Q: The target is a PEGA domain-containing protein from a Verrucomicrobiota bacterium, possibly just one domain of it.

Target sequence: MPASSSKNAGRLIIQRVANLGTGLVLQISIDGKQVATLPRGQTYNGSLLPGQHVVSVLAVPNQLHLLPTQKRLSVQAGQTYSLTAMWQGERLVLM

Starting binder sequence: HLTVAIILAALLIPLLRAFVREGKRKGKEGEEEGIDRVAAEMERVVAGATREELRRTLIRFYREAYGDHEDPEEARLAAKVFARLVERLRDRLQ

Computed backbone of the complex, before any changes:
């Protein structure tokens, strides 16, 4: 859910890099709740309340039952947090 | 593990292209037989892999099967072959 006020919210941007391919969508969850799926070429842009959050990404379909990649964020109002999802070897990373 | 991944990648693309050309004659029953045949061949190629080598190889093929394909039919078939391969290898992955 986006925050109720931009003055009291941070902003999270997640991009997916091209090496994920067109056959996968990126499933994004924040604090255990799915908030988006990103096909190729799309960017997530959403608001977060200040405080601690866990951002999780998973490539779907998840036929190999891989665990989601998780990243903890400490969000401050007015700040923008920009992350990129990509393959590094056998791992999906969020950096 | 890299050698196994390279062998499987080298087999997947030509088999899919040949399968697409041959499958036009046989309809849906022929397509399912071809998917299973390609998956069985890939299973045979990795028969000697350790469980860790197999897992890494399958992640690389997952990336390839769902990667970019210029022909949507190849994309569709690659996904089906990969799903069949995972199904055939299920006991080895647990």
């Amino acid at each position: 859910m986006p925050a109720s006020s931009s003055k009291n919210a941070g902003r999270l941007i997640i991009q997916r890099v091209a090496n994920l391919g067109t056959g996968l969508v990126l499933q994004i969850s924040i604090d255990g709740k799915q908030v988006a799926t990103l096909p190729r070429g799309q960017t997530y842009n959403g608001s977060l309340l200040p405080g601690q959050h866990v951002v999780s990404v998973l490539a779907v379909p998840n036929q190999l039952h891989l665990l989601p990649t998780q990243k903890r964020l400490s969000v401050q109002a007015g700040q923008t947090y920009s992350l990129t999802a990509m393959w590094q070897g056998e791992r999906l990373v969020l950096m | 593990h890299l050698t196994v991944a390279i062998i499987l990648a080298a087999l997947l693309i030509p088999l899919l292209r040949a399968f697409v050309r041959e499958g036009k004659r046989k309809g849906k029953e022929g397509e399912e037989e071809g998917i299973d045949r390609v998956a069985a061949e890939m299973e045979r190629v990795v028969a000697g892999a350790t469980r860790e080598e197999l897992r890494r190889t399958l992640i690389r093929f997952y990336r390839e099967a769902y990667g970019d394909h210029e022909d949507p039919e190849e994309a569709r078939l690659a996904a089906k072959v990969f799903a069949r391969l995972v199904e055939r290898l299920r006991d080895r992955l647990q």

A: All structures and binding effects here are computed, and only experiments could confirm them.

Q: Y66 in binder helix 3 lies against target G23, L24, P61 and Q63. It also hydrogen-bonds to Q63 and, backbone to backbone, to G23. What does Y66R do?

A: It comes out far behind the starting design in the prediction. The variant cannot be placed reliably on the target. A flexible, charged arginine is probably a poor substitute for a flat ring resting against these loops.

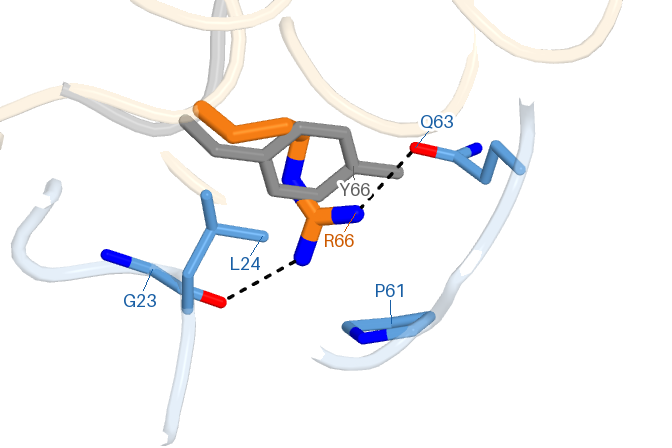
Y66R beside target G23, L24, P61 and Q63, with the old side chain gray, the new one orange and target residues blue. Only one of the repeated predictions is pictured each time, with dashes for its possible hydrogen bonds; the discussion ignores those that don't recur across predictions.

Q: Y62, in the same binder helix, touches target L24, P61, L64 and W87 and hydrogen-bonds to the backbone of A59 and P61. What about Y62R?

A: The predicted effect is positive, and this variant becomes the current lead. Arginine keeps both backbone partners but nestles only against target L24. Elsewhere, binder R55 gains a hydrogen bond to the target's L64 backbone, R56 forms a salt bridge with target E90 and R60 settles against E90, while Y66 stops leaning on target Q63. Arginine's tip is well suited to donating hydrogen bonds to backbone carbonyls, and the neighbors' new contacts may also help.

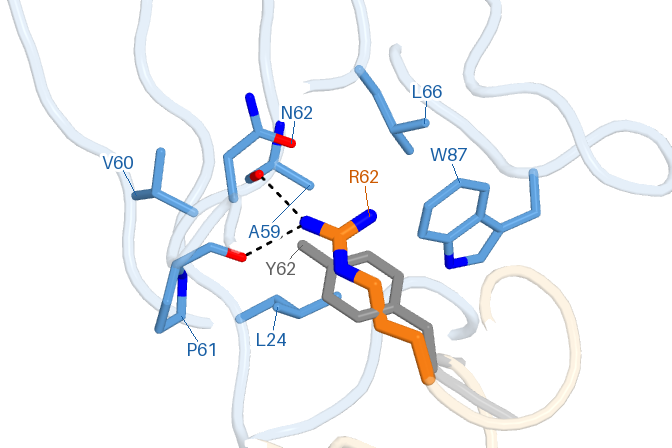
Y62R among target L24, A59, P61 and W87.

Q: In the current lead, binder Y66 covers target G23, L24 and P61, hydrogen-bonds to Q63 and makes backbone bonds with T22 and G23. How does Y66N fare?

A: The predicted effect is strongly negative, and no dependable binding arrangement emerges. Asparagine can form hydrogen bonds, but it is probably too small and polar to cover what the ring does.

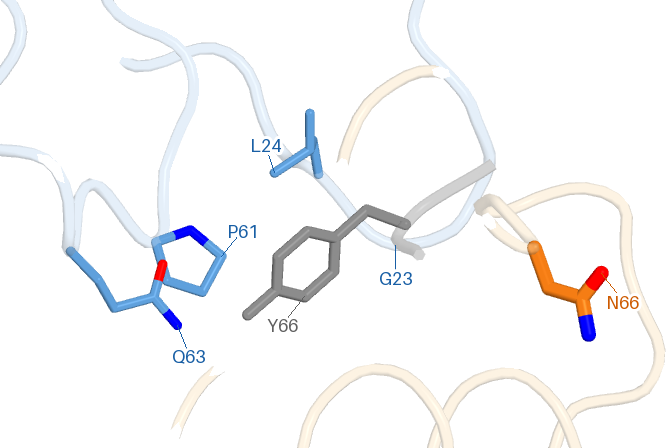
Y66N overlaid on the earlier design's pose, near target G23, L24, P61 and Q63.

Q: Binder R62 touches target L24 and bonds to the backbone of A59 and P61. What happens with R62D?

A: This variant falls far behind the current lead in the prediction, and its position on the target is uncertain. Aspartate is short, negative and unable to donate hydrogen bonds, so it likely has little to offer those backbone carbonyls.

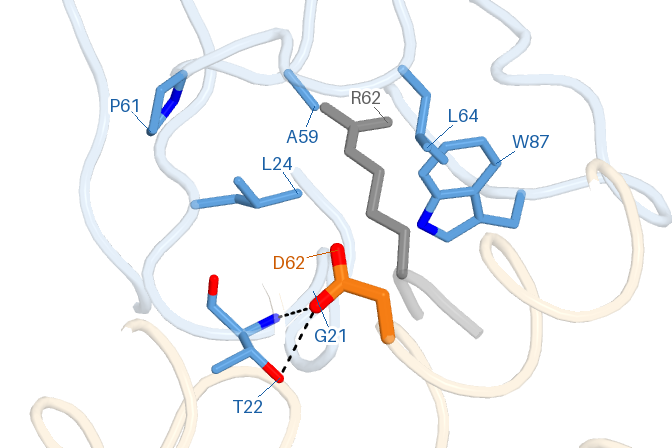
R62D with target L24, A59, P61 and W87.

Q: A79, in binder helix 4, makes no lasting contact with the target. What does A79P do?

A: It comes out ahead in the prediction, so the current lead now carries Y62R and A79P. The proline also stays off the target. Binder R56 now rests against target E90, and binder G67 loses a backbone hydrogen bond to target T22. These changes do not clearly explain the gain. Proline often bends helices, so an indirect shift in the binder's shape is possible.

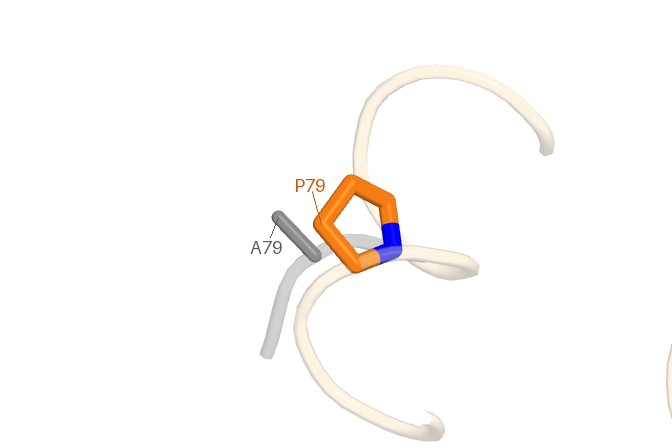
A79P, with no target residue near enough to draw.

Q: Binder Y66 still sits against target G23, L24 and P61, with its hydrogen bond to Q63 and backbone bond to G23. What about Y66L?

A: The predicted effect is negative. Leucine keeps the backbone bond and still meets target G23 and L24, but loses P61 and the Q63 bond, while binder D68 picks up contact with target G21. A nonpolar side chain seems to do part of the job, without tyrosine's reach or hydroxyl.

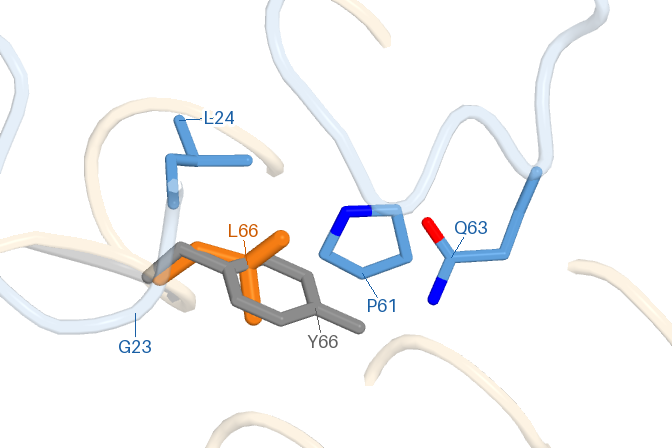
The binder edit Y66L next to target G23, L24, P61 and Q63.

Q: L11, in binder helix 1, has no regular partner on the target. How does L11R compare?

A: It comes out about level in the prediction and is not kept. Arginine finds no partner either, which probably explains why the added charge matters little.

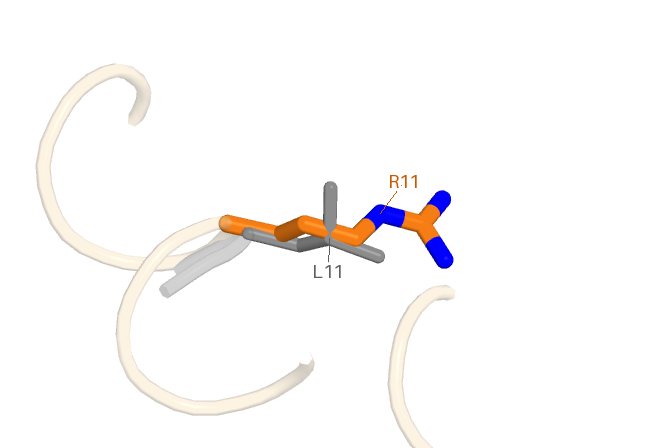
L11R, with no target residue close enough to show.

Q: I59, in binder helix 3, lies against target L66 and E90. What does I59H do?

A: This variant comes out behind in the prediction. Histidine touches target W87 and E90 and hydrogen-bonds to the E90 backbone, but leaves target L66. The new bond apparently does not make up for losing the nonpolar fit between isoleucine and leucine.

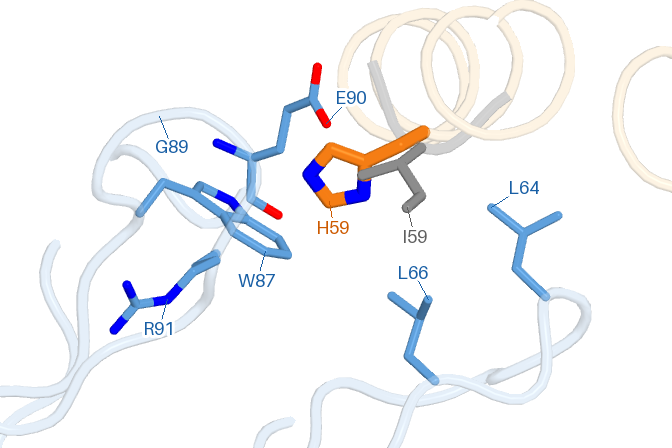
I59H near target L66, W87 and E90.

Q: H1, at the binder's N-terminus, makes no consistent contact with the target. And H1S?

A: The predicted effect is neutral, leaving the current lead in place. Serine is just as uninvolved, as might be expected at a chain end outside the interface.

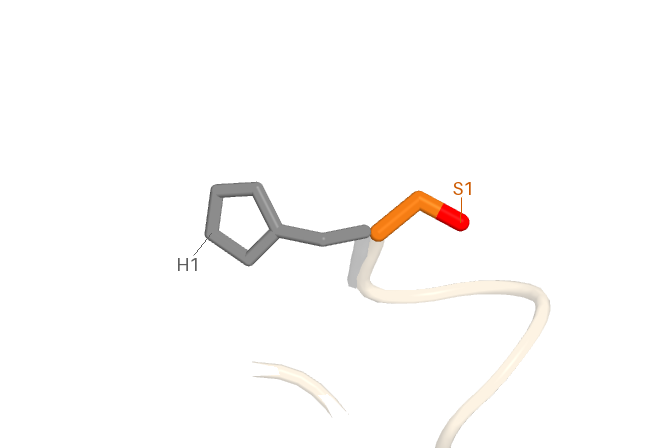
H1S, without any target residue in drawing range.

Q: P14, in binder helix 1, does not steadily engage the target. What comes of P14L?

A: The prediction is essentially unchanged, and the edit is dropped. Leucine generally suits a helix better than proline, but it gains no target contact here.

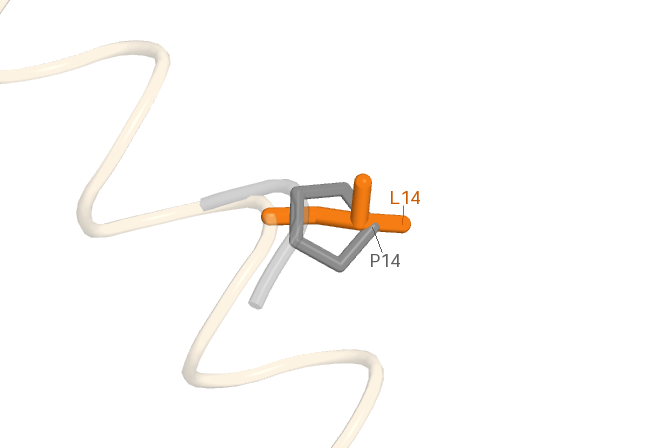
P14L, with no nearby target residue to display.

Q: L58, in binder helix 3, rests against target L64. How does L58M fare?

A: It comes out roughly even with the current lead in the prediction and is not adopted. Methionine keeps the contact with target L64, although binder V86 loses its own. Either nonpolar side chain seems adequate against this leucine.

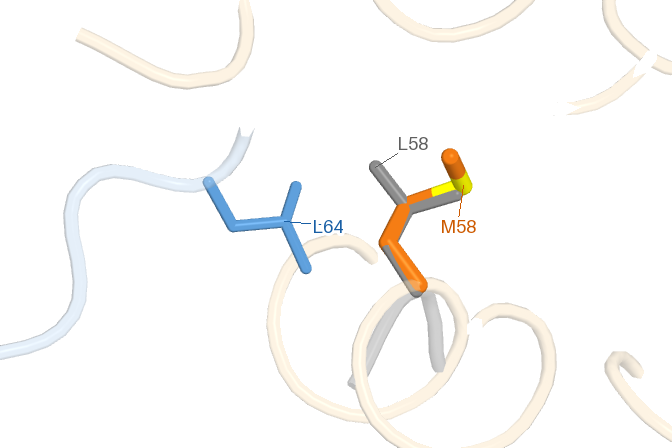
L58M beside target L64.

Q: R60, in binder helix 3, lies along target E90 and forms a salt bridge with it. What about R60H?

A: The predicted effect is negligible, so arginine stays. Histidine still touches target E90, with a hydrogen bond in place of the salt bridge. That suggests a full positive charge is unnecessary here.

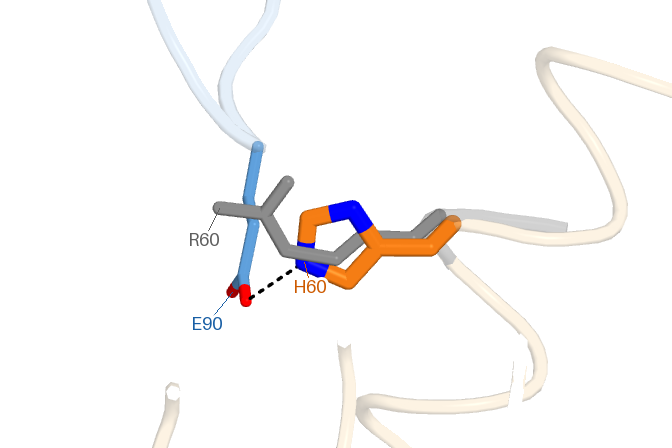
R60H beside target E90.

Q: Back at binder Y66, with its ring against target G23, L24 and P61 and its bonds to G23 and Q63, what does Y66I do?

A: It comes out far behind in the prediction. Isoleucine touches only target L24, and even the backbone bond to G23 is gone. Unlike leucine, it branches right next to the backbone, which may hinder a close approach to the target loop.

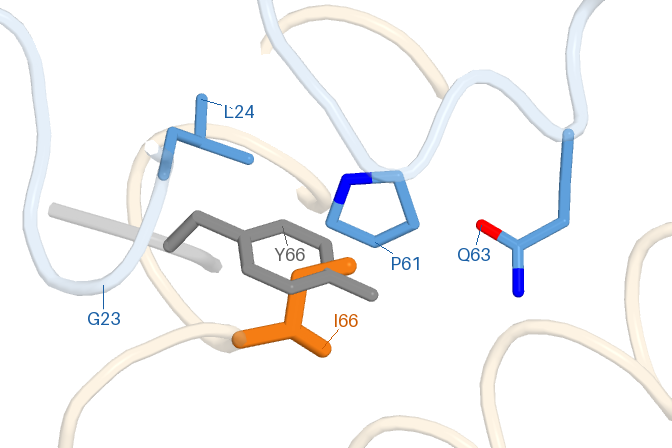
Y66I with target G23, L24, P61 and Q63.

Q: What if R60Y replaces the binder arginine that touches target E90 and pairs with its charge?

A: The predicted effect is neutral, and the current lead stands. Tyrosine leans against target E90 with no salt bridge or hydrogen bond. This charge pair looks dispensable, perhaps because binder R56 also pairs with E90 in the current lead.

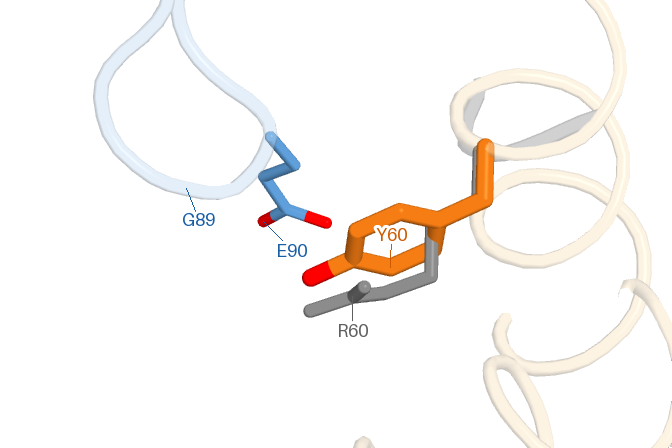
R60Y near target G89 and E90.

Q: A5, in binder helix 1, has no stable contact with the target. What does A5R do?

A: It comes out neither ahead nor behind in the prediction and is not carried forward. Arginine does reach target E90 and forms a salt bridge. That glutamate already has positive partners, so another may add little.

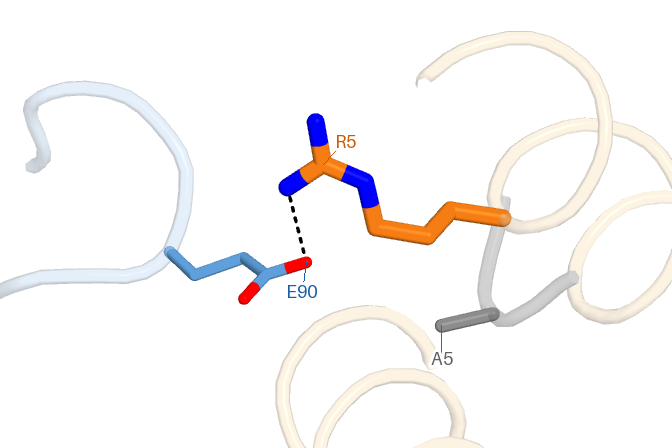
A5R with target E90.

Q: Binder Y66 combines hydrogen bonds to target G23 and Q63 with contact across G23, L24 and P61. How does Y66Q compare?

A: The predicted effect is strongly negative. Glutamine retains the G23 backbone bond and the Q63 bond, yet lies against only target L24. Leucine loses the Q63 bond and suffers less, which suggests that covering this surface matters more than that bond.

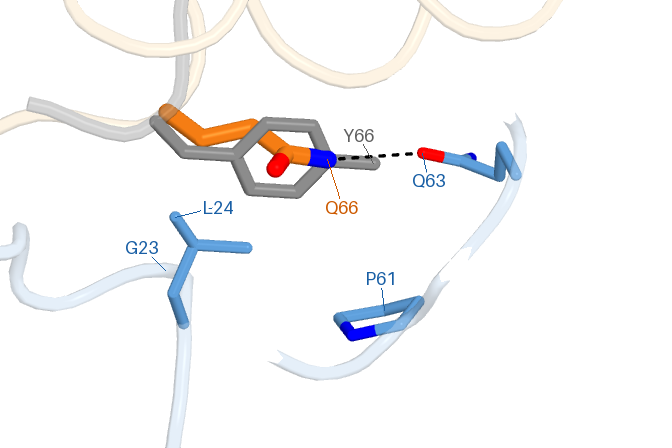
Y66Q alongside target G23, L24, P61 and Q63.

Q: D68, in the binder loop after helix 3, hydrogen-bonds to the backbone of target T22 and forms a salt bridge with target R40. What about D68Y?

A: It comes out about level in the prediction, so aspartate remains. Tyrosine gives up both interactions and only grazes target T22. Meanwhile, the backbones of binder Y66 and G67 gain hydrogen bonds to T22, which may offset the loss.

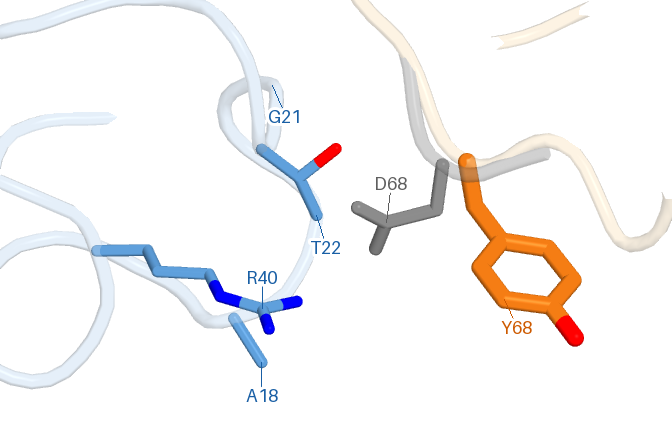
D68Y near target G21, T22 and R40.

Q: R63, in binder helix 3, rests against target W87 and hydrogen-bonds to the backbone of target G89. What happens with R63L?

A: The predicted effect is close to nil, and the edit is not kept. Leucine preserves the W87 contact without the G89 bond. The useful part of this arginine may be its nonpolar stem against the tryptophan ring.

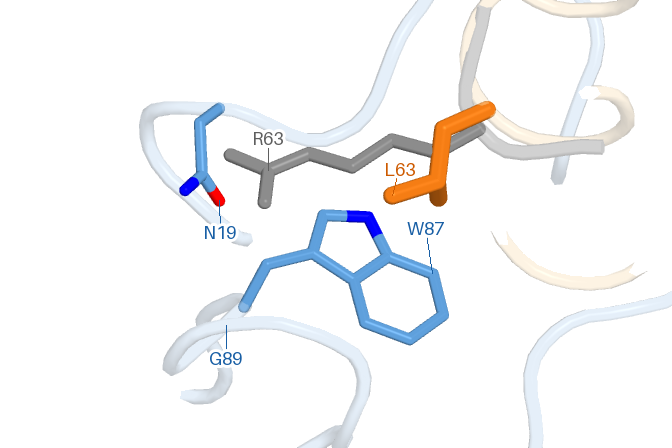
R63L with target N19, W87 and G89.

Q: In the current lead, binder R62 hydrogen-bonds to the backbone of target A59 and P61. What does R62L do?

A: This variant comes out behind in the prediction. Leucine touches target W87, and binder I59 gains contact with target L64, but both of arginine's backbone bonds disappear. Added nonpolar contact apparently cannot replace them, though leucine is tolerated better than aspartate.

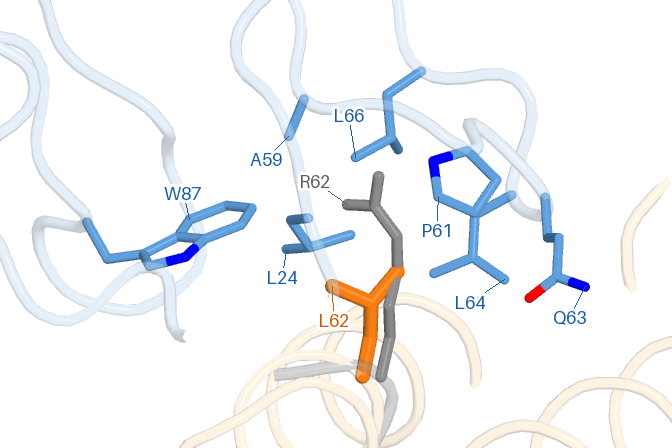
R62L among target L24, A59, P61, L64 and W87.

Q: Which design is best overall?

A: The one carrying Y62R and A79P. It comes out far ahead of the starting design in the prediction, and its interface is modelled with confidence.

Final binder sequence: HLTVAIILAALLIPLLRAFVREGKRKGKEGEEEGIDRVAAEMERVVAGATREELRRTLIRFRREAYGDHEDPEEARLAPKVFARLVERLRDRLQ

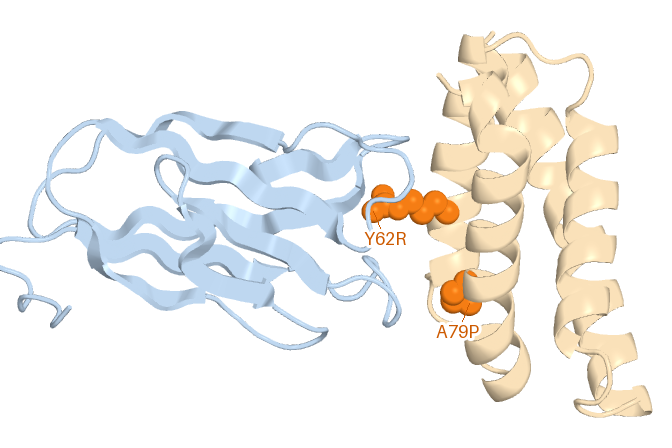
The whole final complex, with the target pale blue, the binder pale orange and the changed side chains, R62 and P79, as orange spheres.

Q: What does this target want from a binder?

A: The predictions favor an interface carried by binder helix 3, especially positions 66, 62 and 59. At 66 they favor tyrosine, whose ring spans target G23, L24 and P61 while the residue bonds to G23 and Q63. Every replacement tried is worse, leucine least so. At 62 they favor a long hydrogen-bond donor that reaches the backbone of target A59 and P61, with arginine ahead of tyrosine. At 59 they prefer nonpolar isoleucine, against target L66, to histidine.

Other binder positions look more forgiving. Leucine or methionine at 58 serves against target L64, and arginine or leucine at 63 against target W87. The salt bridges from binder R60 and D68 can each be given up, and an extra one to target E90 brings no predicted gain. Proline at binder position 79 is favored for reasons the contacts leave unclear.

The predictions argue against giving up the tyrosine at 66, placing a negative or purely nonpolar side chain at 62, or trading the nonpolar contact at 59 for a polar one.